Scientist: The target is a putative pterin-4-alpha-carbinolamine dehydratase from Bacteroidota.

Target sequence: MKKLSEQEIESQLAKLDGWDYANGAIETSFEFKDFKETFSVMTRIAFECEAQGHHPDWSNVYNSLHIRLNTHDVGGLTEKDFKLAHSIEAIIESE

Starting binder: GSEFEDVKDEKLTKKDLEDALDEAEDMPDFRMLLKKPIDFLDETGLEEITYDTLMEYFGDKYPKNFLADFMYMVMEFIKNQ

Co-folded model of the target and the binder:
């Protein structure tokens, strides 16, 4: 698993709207209608994390979900982080 | 908010999980998640699953604290029975 260079990260971010890059990670937040909807989305994301063998650091407060992705083993970002970010965006858009 | 303090000492039976399934008709992904501990209890022959057991067998697959939130949701669903 390869740690991405800054140039590779810039290229990947160009394909991903709404995510901030800082401190070796990409981050975003989502807001939903209520906690039930938030938890339903979190459960769909959790299944995707299981399927990909990769998961974010996240925090949830009621209807807000903050997601931070990096690859701890390399101390930075890998293609797994961006693959999961795109999957998360697809999950959010499908509902 | 982690729901850990609300679930750390709790136990769930297969019946508890099946009751939550019946209440979760409009949450298809939550229903899919519920089947995992049900299958685990069937495969092991255990009668109950605790938070510690859930974390031991499933915890490294999911984001931190997700399984505490899951267990809390199960407890809320069966509480309204």
């Amino acid at each position: 698993m390869k740690k991405l260079s800054e140039q590779e990260i810039e290229s990947q971010l160009a394909k991903l709207d709404g995510w901030d890059y800082a401190n070796g990670a990409i981050e975003t937040s989502f807001e939903f209608k209520d906690f039930k909807e938030t938890f339903s989305v979190m459960t769909r994301i959790a299944f995707e994390c299981e399927a990909q063998g990769h998961h974010p650091d996240w925090s949830n407060v009621y209807n807000s979900l903050h997601i931070r992705l990096n690859t701890h083993d390399v101390g930075g970002l890998t293609e797994k982080d961006f693959k999961l970010a795109h999957s998360i965006e697809a999950i959010i858009e499908s509902e | 908010g982690s729901e850990f303090e609300d679930v750390k000492d709790e136990k769930l039976t297969k019946k508890d999980l099946e009751d939550a399934l019946d209440e979760a008709e409009d949450m298809p992904d939550f229903r899919m998640l519920l089947k995992k501990p049900i299958d685990f209890l069937d495969e092991t022959g255990l009668e109950e699953i605790t938070y510690d057991t859930l974390m031991e067998y499933f915890g490294d697959k999911y984001p931190k604290n997700f399984l505490a939130d899951f267990m809390y949701m199960v407890m809320e669903f069966i509480k309204n029975q």

All structures and outcomes here are model predictions, untested by experiment.

What happens with lysine in place of the binder's Met32 and phenylalanine in place of its Tyr62? Met32 touches target Phe47, while Tyr62 meets target Ala46 and hydrogen-bonds to Glu50.

Colleague: The mutant ranks about level, so the start remains our working design. Both new side chains keep the packing, and the lost hydrogen bond seems to matter little.

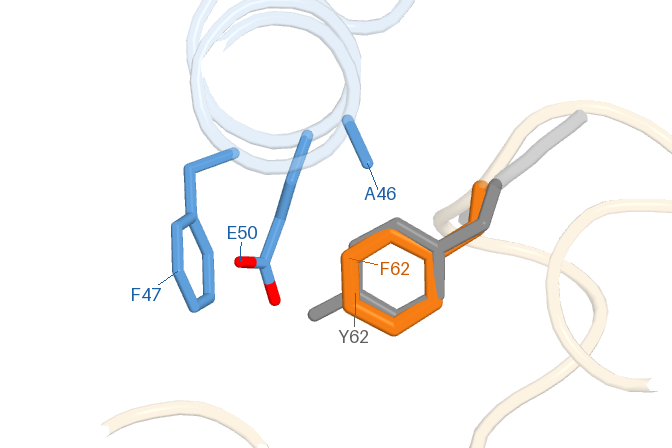
Phenylalanine in place of Tyr62 near target Ala46, Phe47 and Glu50, with the old side chain gray, the new orange and target residues blue. These views use one predicted model apiece and draw its polar contacts as dashes; the text goes by what most predictions agree on, which may be fewer bonds.

Scientist: What about threonine in place of Asp29, valine in place of Lys61 and phenylalanine in place of Tyr62? The first two form salt bridges with target Arg44 and Glu50, respectively.

Colleague: That scores far below the working design, with no reliable pose. Losing both bridges may contribute.

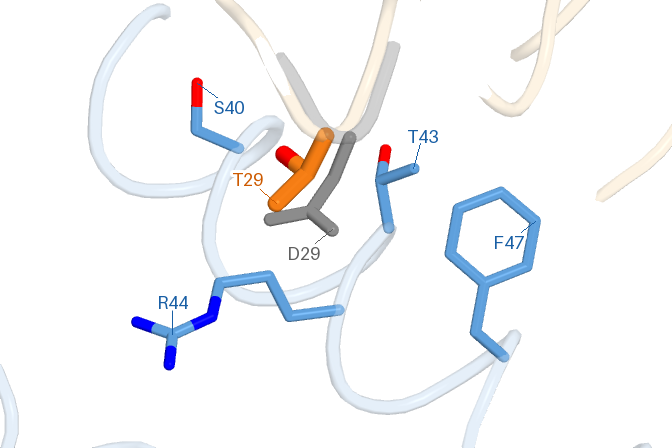
Threonine in place of Asp29, near target Thr43 and Arg44.

Scientist: Take tyrosine in place of Met27, valine in place of Phe30, and leucine in place of both Phe40 and Phe77. Met27 touches target Lys36 and Phe30 touches target Phe39; the others lack steady contacts.

Colleague: Predicted affinity rises, and this becomes the working design. Tyr27 and Val30 keep those partners and add target Ser40. Binder Leu33 reaches target Phe39, and Gly1 gains a backbone hydrogen bond to target Asn60, though binder Lys36 loses its salt bridge to target Glu50. Broader packing may explain the gain, but no replacement is isolated.

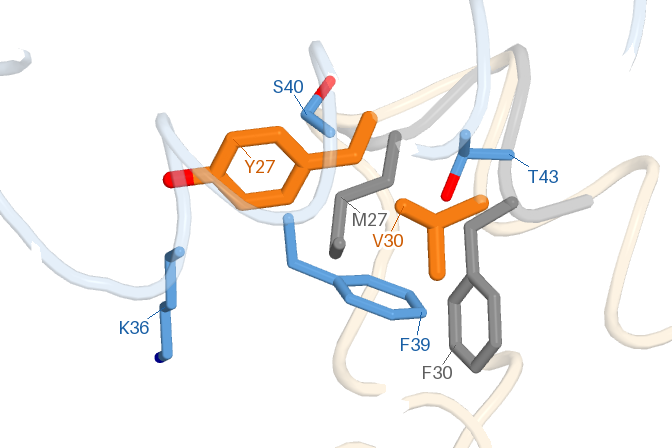
Valine in place of Phe30 and tyrosine in place of Met27, near target Lys36, Phe39 and Ser40.

Scientist: Next come tyrosine in place of Gly1, methionine in place of Lys36, isoleucine in place of Pro63 and valine in place of Tyr72. The old residues' target partners include Asn60, Phe47, Trp58 and Phe35, respectively.

Colleague: The mutant ranks far lower and cannot be placed confidently, leaving the cause unclear.

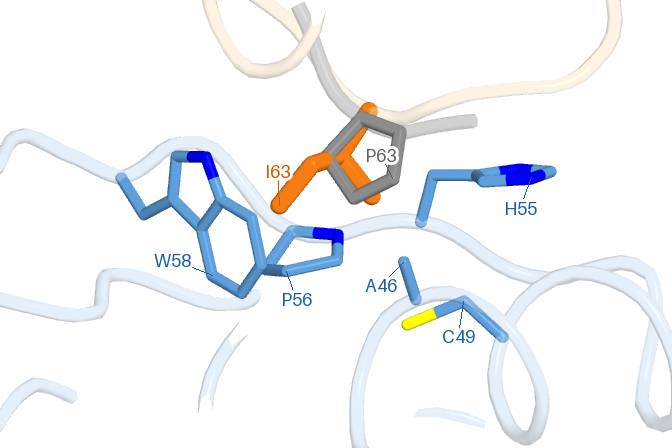
Isoleucine in place of Pro63, near target Cys49, His55 and Trp58.

Scientist: And leucine in place of Pro63, with tryptophan in place of Tyr72? The proline nestles among target Ala46, Cys49, His55, Pro56 and Trp58; the tyrosine meets target Phe35.

Colleague: It comes out far behind in the prediction, without a dependable pose. Either larger side chain might crowd its site.

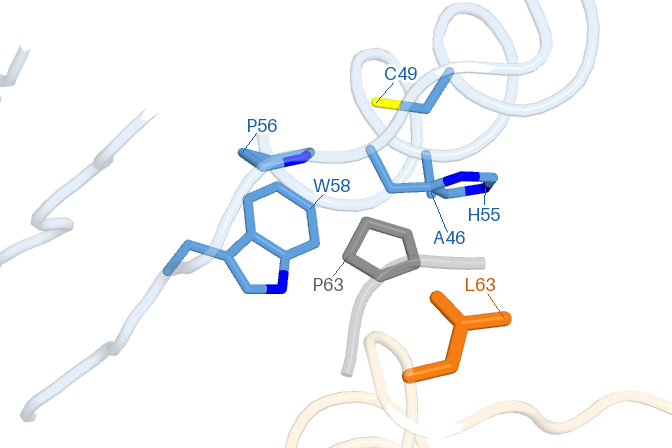
Leucine in place of Pro63, near target His55, Pro56 and Trp58.

Scientist: Consider glutamate in place of both Phe4 and Leu46, phenylalanine in place of Tyr62 and methionine in place of Phe70. Only the latter two have steady contacts: Tyr62 with target Ala46, Phe47 and Glu50, and Phe70 with target Phe39.

Colleague: It roughly ties, so the working design stays. Hydrogen bonds to target Glu50 and Asn60 disappear, but the packing survives, which apparently suffices.

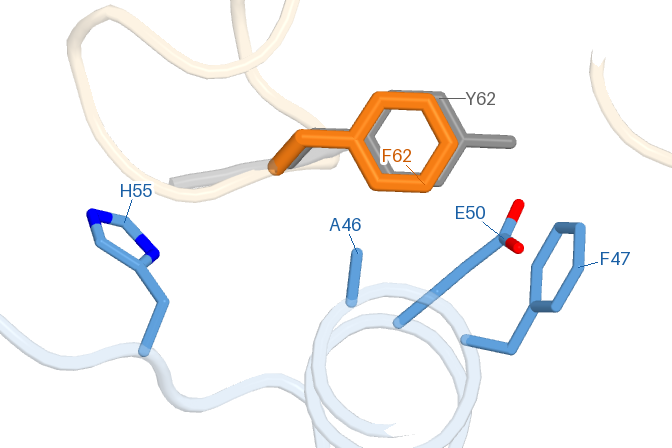
Phenylalanine in place of Tyr62, near target Ala46, Phe47 and Glu50.

Scientist: How about lysine in place of Asp29, isoleucine in place of Val30, arginine in place of Tyr62 and glutamate in place of Asp69? Asp29 pairs with target Arg44, Tyr62 with target Glu50, and the others touch target Phe39.

Colleague: Predicted affinity falls sharply, and the pose is uncertain. Lysine may repel target Arg44, among other possible causes.

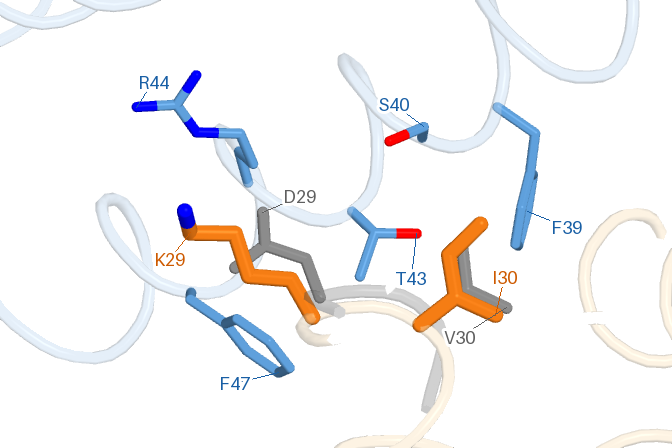
Lysine in place of Asp29 and isoleucine in place of Val30, near target Phe39 and Arg44.

Scientist: Suppose we have tyrosine in place of Asp29 and leucine in place of Asp69. Asp29 touches target Thr43 besides bridging to Arg44, and Asp69 lies against target Phe39.

Colleague: This scores far above the working design and replaces it. Tyr29 covers target Thr43, Arg44 and Phe47, while Leu69 reaches target Phe35, Phe39 and Met42. Binder Asn65 gains a hydrogen bond to the backbone of target Trp58, and Gly1 loses its bond to target Asn60. Together, the replacements probably suit this largely hydrophobic face better than carboxylates, which are costly to bury.

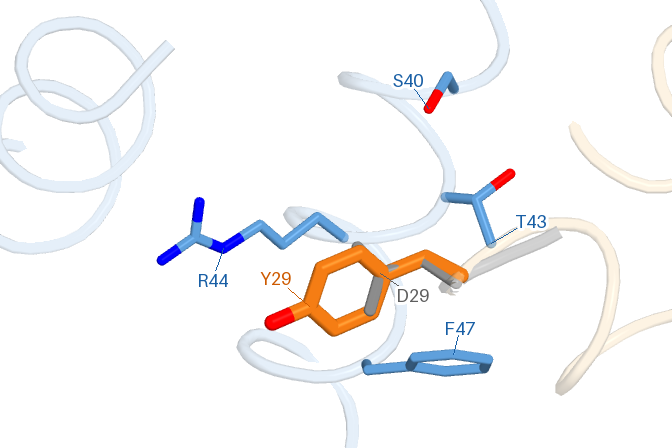
Tyrosine in place of Asp29, near target Thr43, Arg44 and Phe47.

Scientist: Now take histidine in place of Tyr29, tyrosine in place of Phe66, phenylalanine in place of Leu69 and glutamine in place of Phe70. Tyr29 contacts target Phe47; the rest share target Phe39.

Colleague: It is far inferior by the score, with no trustworthy pose. Added polarity or bulk could disrupt the hydrophobic packing.

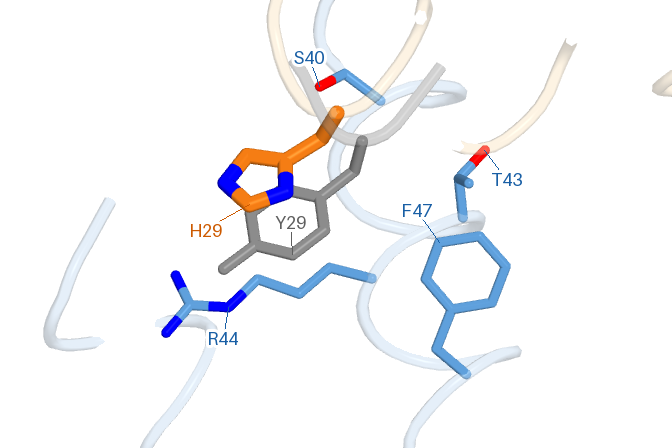
Histidine in place of Tyr29, near target Arg44 and Phe47.

Scientist: What of methionine in place of Tyr27, glutamine in place of Val30, phenylalanine in place of Tyr62 and alanine in place of Lys64? The first two touch target Ser40, Tyr62 meets target Ala46 and Phe47, and Lys64 has no steady partner.

Colleague: That ranks much lower, and its placement is unresolved. Phe62 appears in two level mutants, so suspicion leans toward the others, perhaps polar glutamine beside target Phe39.

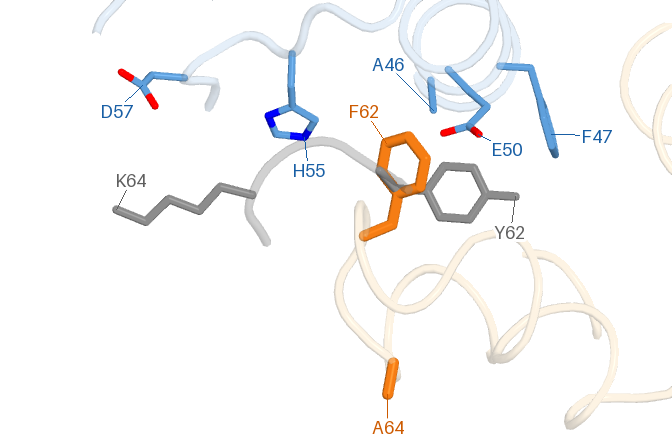
Phenylalanine in place of Tyr62 and alanine in place of Lys64, near target Phe47, Glu50 and Asp57.

Scientist: And aspartate in place of Tyr29, phenylalanine in place of Val30, lysine in place of Leu46 and asparagine in place of Leu69? Leu46 lacks steady contact; the others collectively cover target residues including Phe35, Phe39 and Phe47.

Colleague: Predicted affinity falls steeply, and no clear pose emerges. Reverting positions 29 and 30 while making 69 polar plausibly undoes the packing gained earlier.

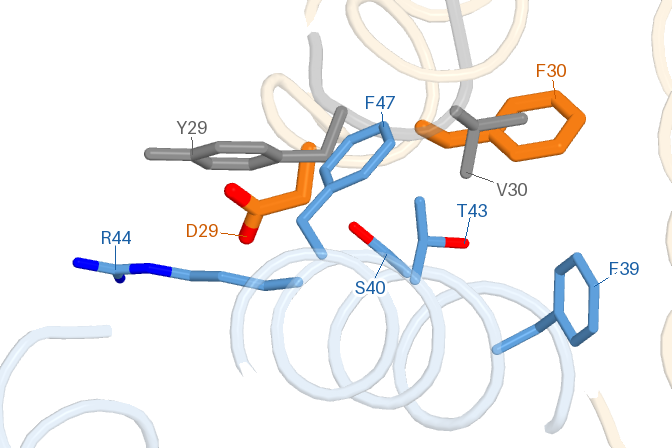
Aspartate in place of Tyr29 and phenylalanine in place of Val30, near target Phe39, Arg44 and Phe47.

Scientist: Consider asparagine in place of both Val30 and Tyr72, with tyrosine in place of Phe66. Val30 touches target Phe39, Tyr72 touches target Phe35, and Phe66 sits among target Phe39, Met42, Thr43, Ala46 and Trp58.

Colleague: The prediction puts it far behind, without a convincing pose. Burying a hydroxyl at 66 may be costly, although neither mutant carrying it isolates the effect.

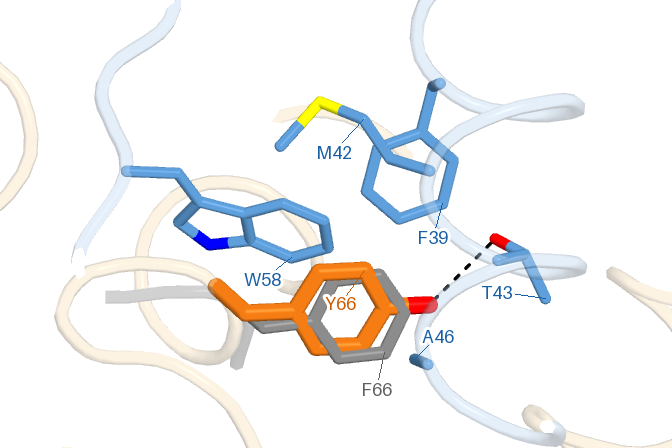
Tyrosine in place of Phe66, near target Phe39, Met42 and Trp58.

Scientist: What about histidine in place of Pro63, leucine in place of Asn65 and valine in place of Leu69? Pro63 now touches target His55 and Trp58, Asn65 hydrogen-bonds to that tryptophan, and Leu69 covers target Phe35, Phe39 and Met42.

Colleague: It scores far below the working design. The pose is doubtful, but leucine cannot supply asparagine's side-chain hydrogen bonds, and valine may be too short.

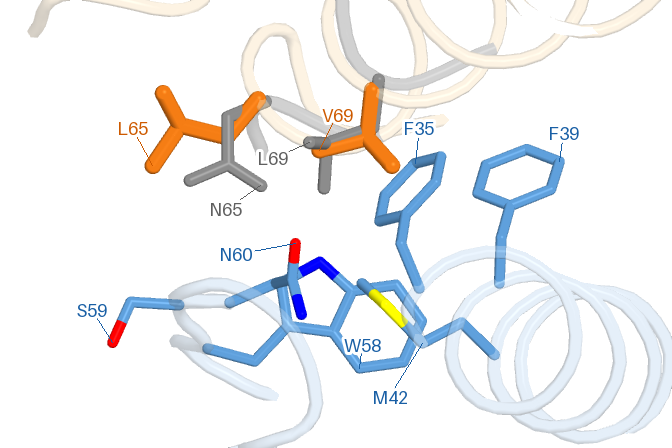
Valine in place of Leu69 and leucine in place of Asn65, near target Phe39, Met42 and Trp58.

Scientist: Next are lysine in place of Glu56, aspartate in place of Pro63 and methionine in place of Phe70. Glu56 has no steady partner, Pro63 meets target His55 and Trp58, and Phe70 meets target Phe39.

Colleague: This ranks higher and becomes the working design. Asp63 hydrogen-bonds to target Trp58, while Asn65 loses its bond to that residue's backbone. Met70 keeps target Phe39, and Lys56 makes no lasting contact. The new bond may help, though the replacements' effects cannot be separated.

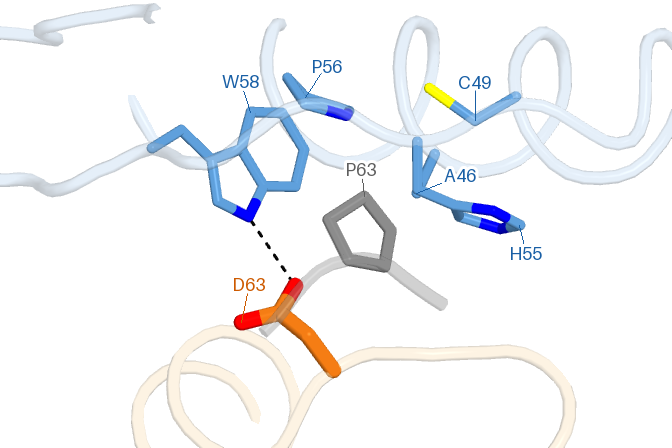
Aspartate in place of Pro63, near target His55 and Trp58.

Scientist: Then tryptophan in place of Leu69, leucine in place of Met73 and glutamate in place of Leu77? The first two contact target Phe35 and Phe39, and the last two contact target Lys36.

Colleague: By the score it is greatly inferior, and its pose is unsettled. Tryptophan might overfill the space that leucine fits.

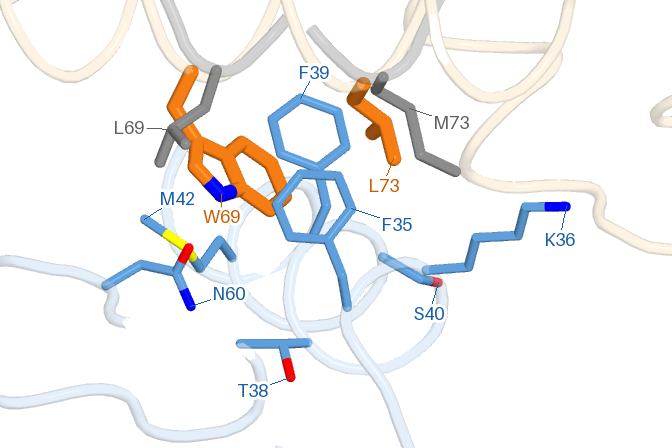
Tryptophan in place of Leu69 and leucine in place of Met73, near target Phe35, Lys36 and Phe39.

Scientist: How about alanine in place of Asp6, methionine in place of Glu23 and lysine in place of Met32? Only Met32 has a steady partner, target Phe47.

Colleague: It ranks lower. Lys32 still touches that ring and the others remain without steady partners, so the contacts don't explain the drop.

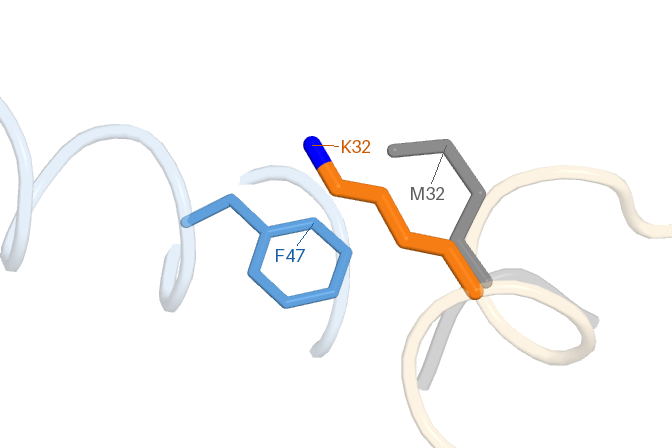
Lysine in place of Met32, beside target Phe47.

Scientist: Take isoleucine in place of Tyr27, histidine in place of Lys36, asparagine in place of Tyr62 and valine in place of Leu69. Tyr27 touches target Lys36, binder Lys36 and Tyr62 touch target Phe47, and Leu69 touches target Phe39.

Colleague: It comes out well behind in the prediction, with no reliable placement. Shorter side chains may thin the packing at several sites.

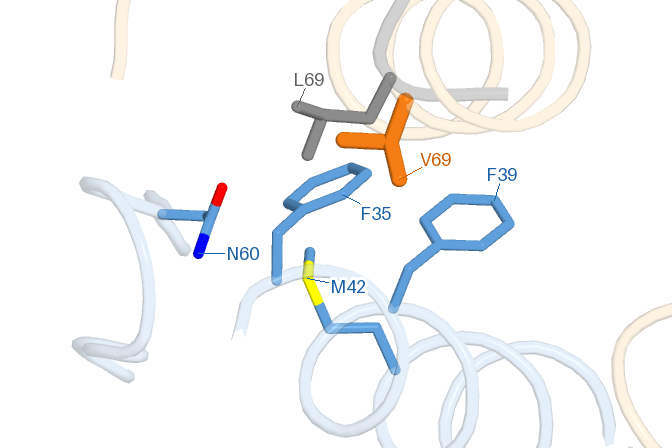
Valine in place of Leu69, near target Phe35, Phe39, Met42 and Asn60.

Scientist: And lysine in place of Asp39, with serine in place of Thr50? Neither binder residue steadily touches the target.

Colleague: Predicted affinity falls sharply, and the pose becomes uncertain. The contacts offer no explanation.

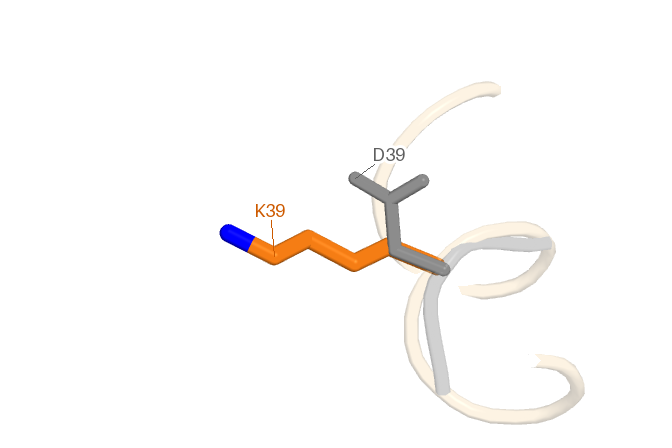
Lysine in place of the binder's Asp39.

Scientist: Which design ranks highest overall?

Colleague: The one carrying Tyr27, Tyr29, Val30, Leu40, Lys56, Asp63, Leu69, Met70 and Leu77. It scores far above the start, with a confidently predicted interface.

Its sequence: GSEFEDVKDEKLTKKDLEDALDEAEDYPYVRMLLKKPIDLLDETGLEEITYDTLMKYFGDKYDKNFLALMMYMVMELIKNQ

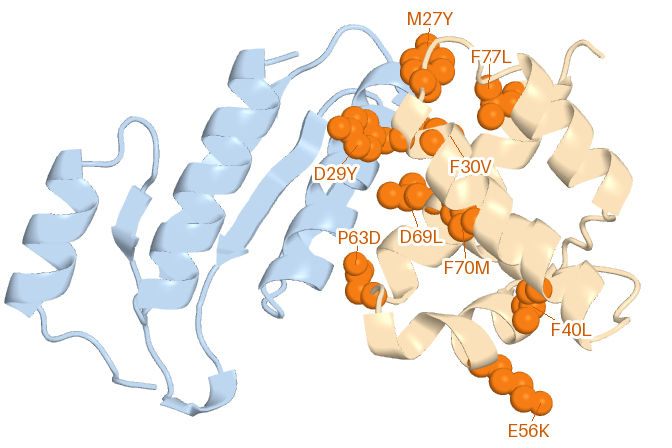
The final complex, with the target pale blue, the binder pale orange and side chains differing from the start as orange spheres.

Scientist: What does this target want from a binder?

Colleague: The predictions favor hydrophobic coverage of its helical face. Binder Phe66 sits centrally, with Val30, Leu33, Leu69, Met70 and Met73 joining it around target Phe39. Tyr29 and an aromatic ring at 62 cover target Phe47, while Tyr27 meets target Lys36 and Ser40. Beside target Trp58, position 63 appears to suit compact proline or hydrogen-bonding aspartate.

They disfavor mutants with charge at 29, polar amides at 30, bulk at 63, tyrosine at 66, or shorter, aromatic or polar substitutes for Leu69. These preferences are inferred from combined replacements, and even changes outside the contact surface can lower predicted affinity.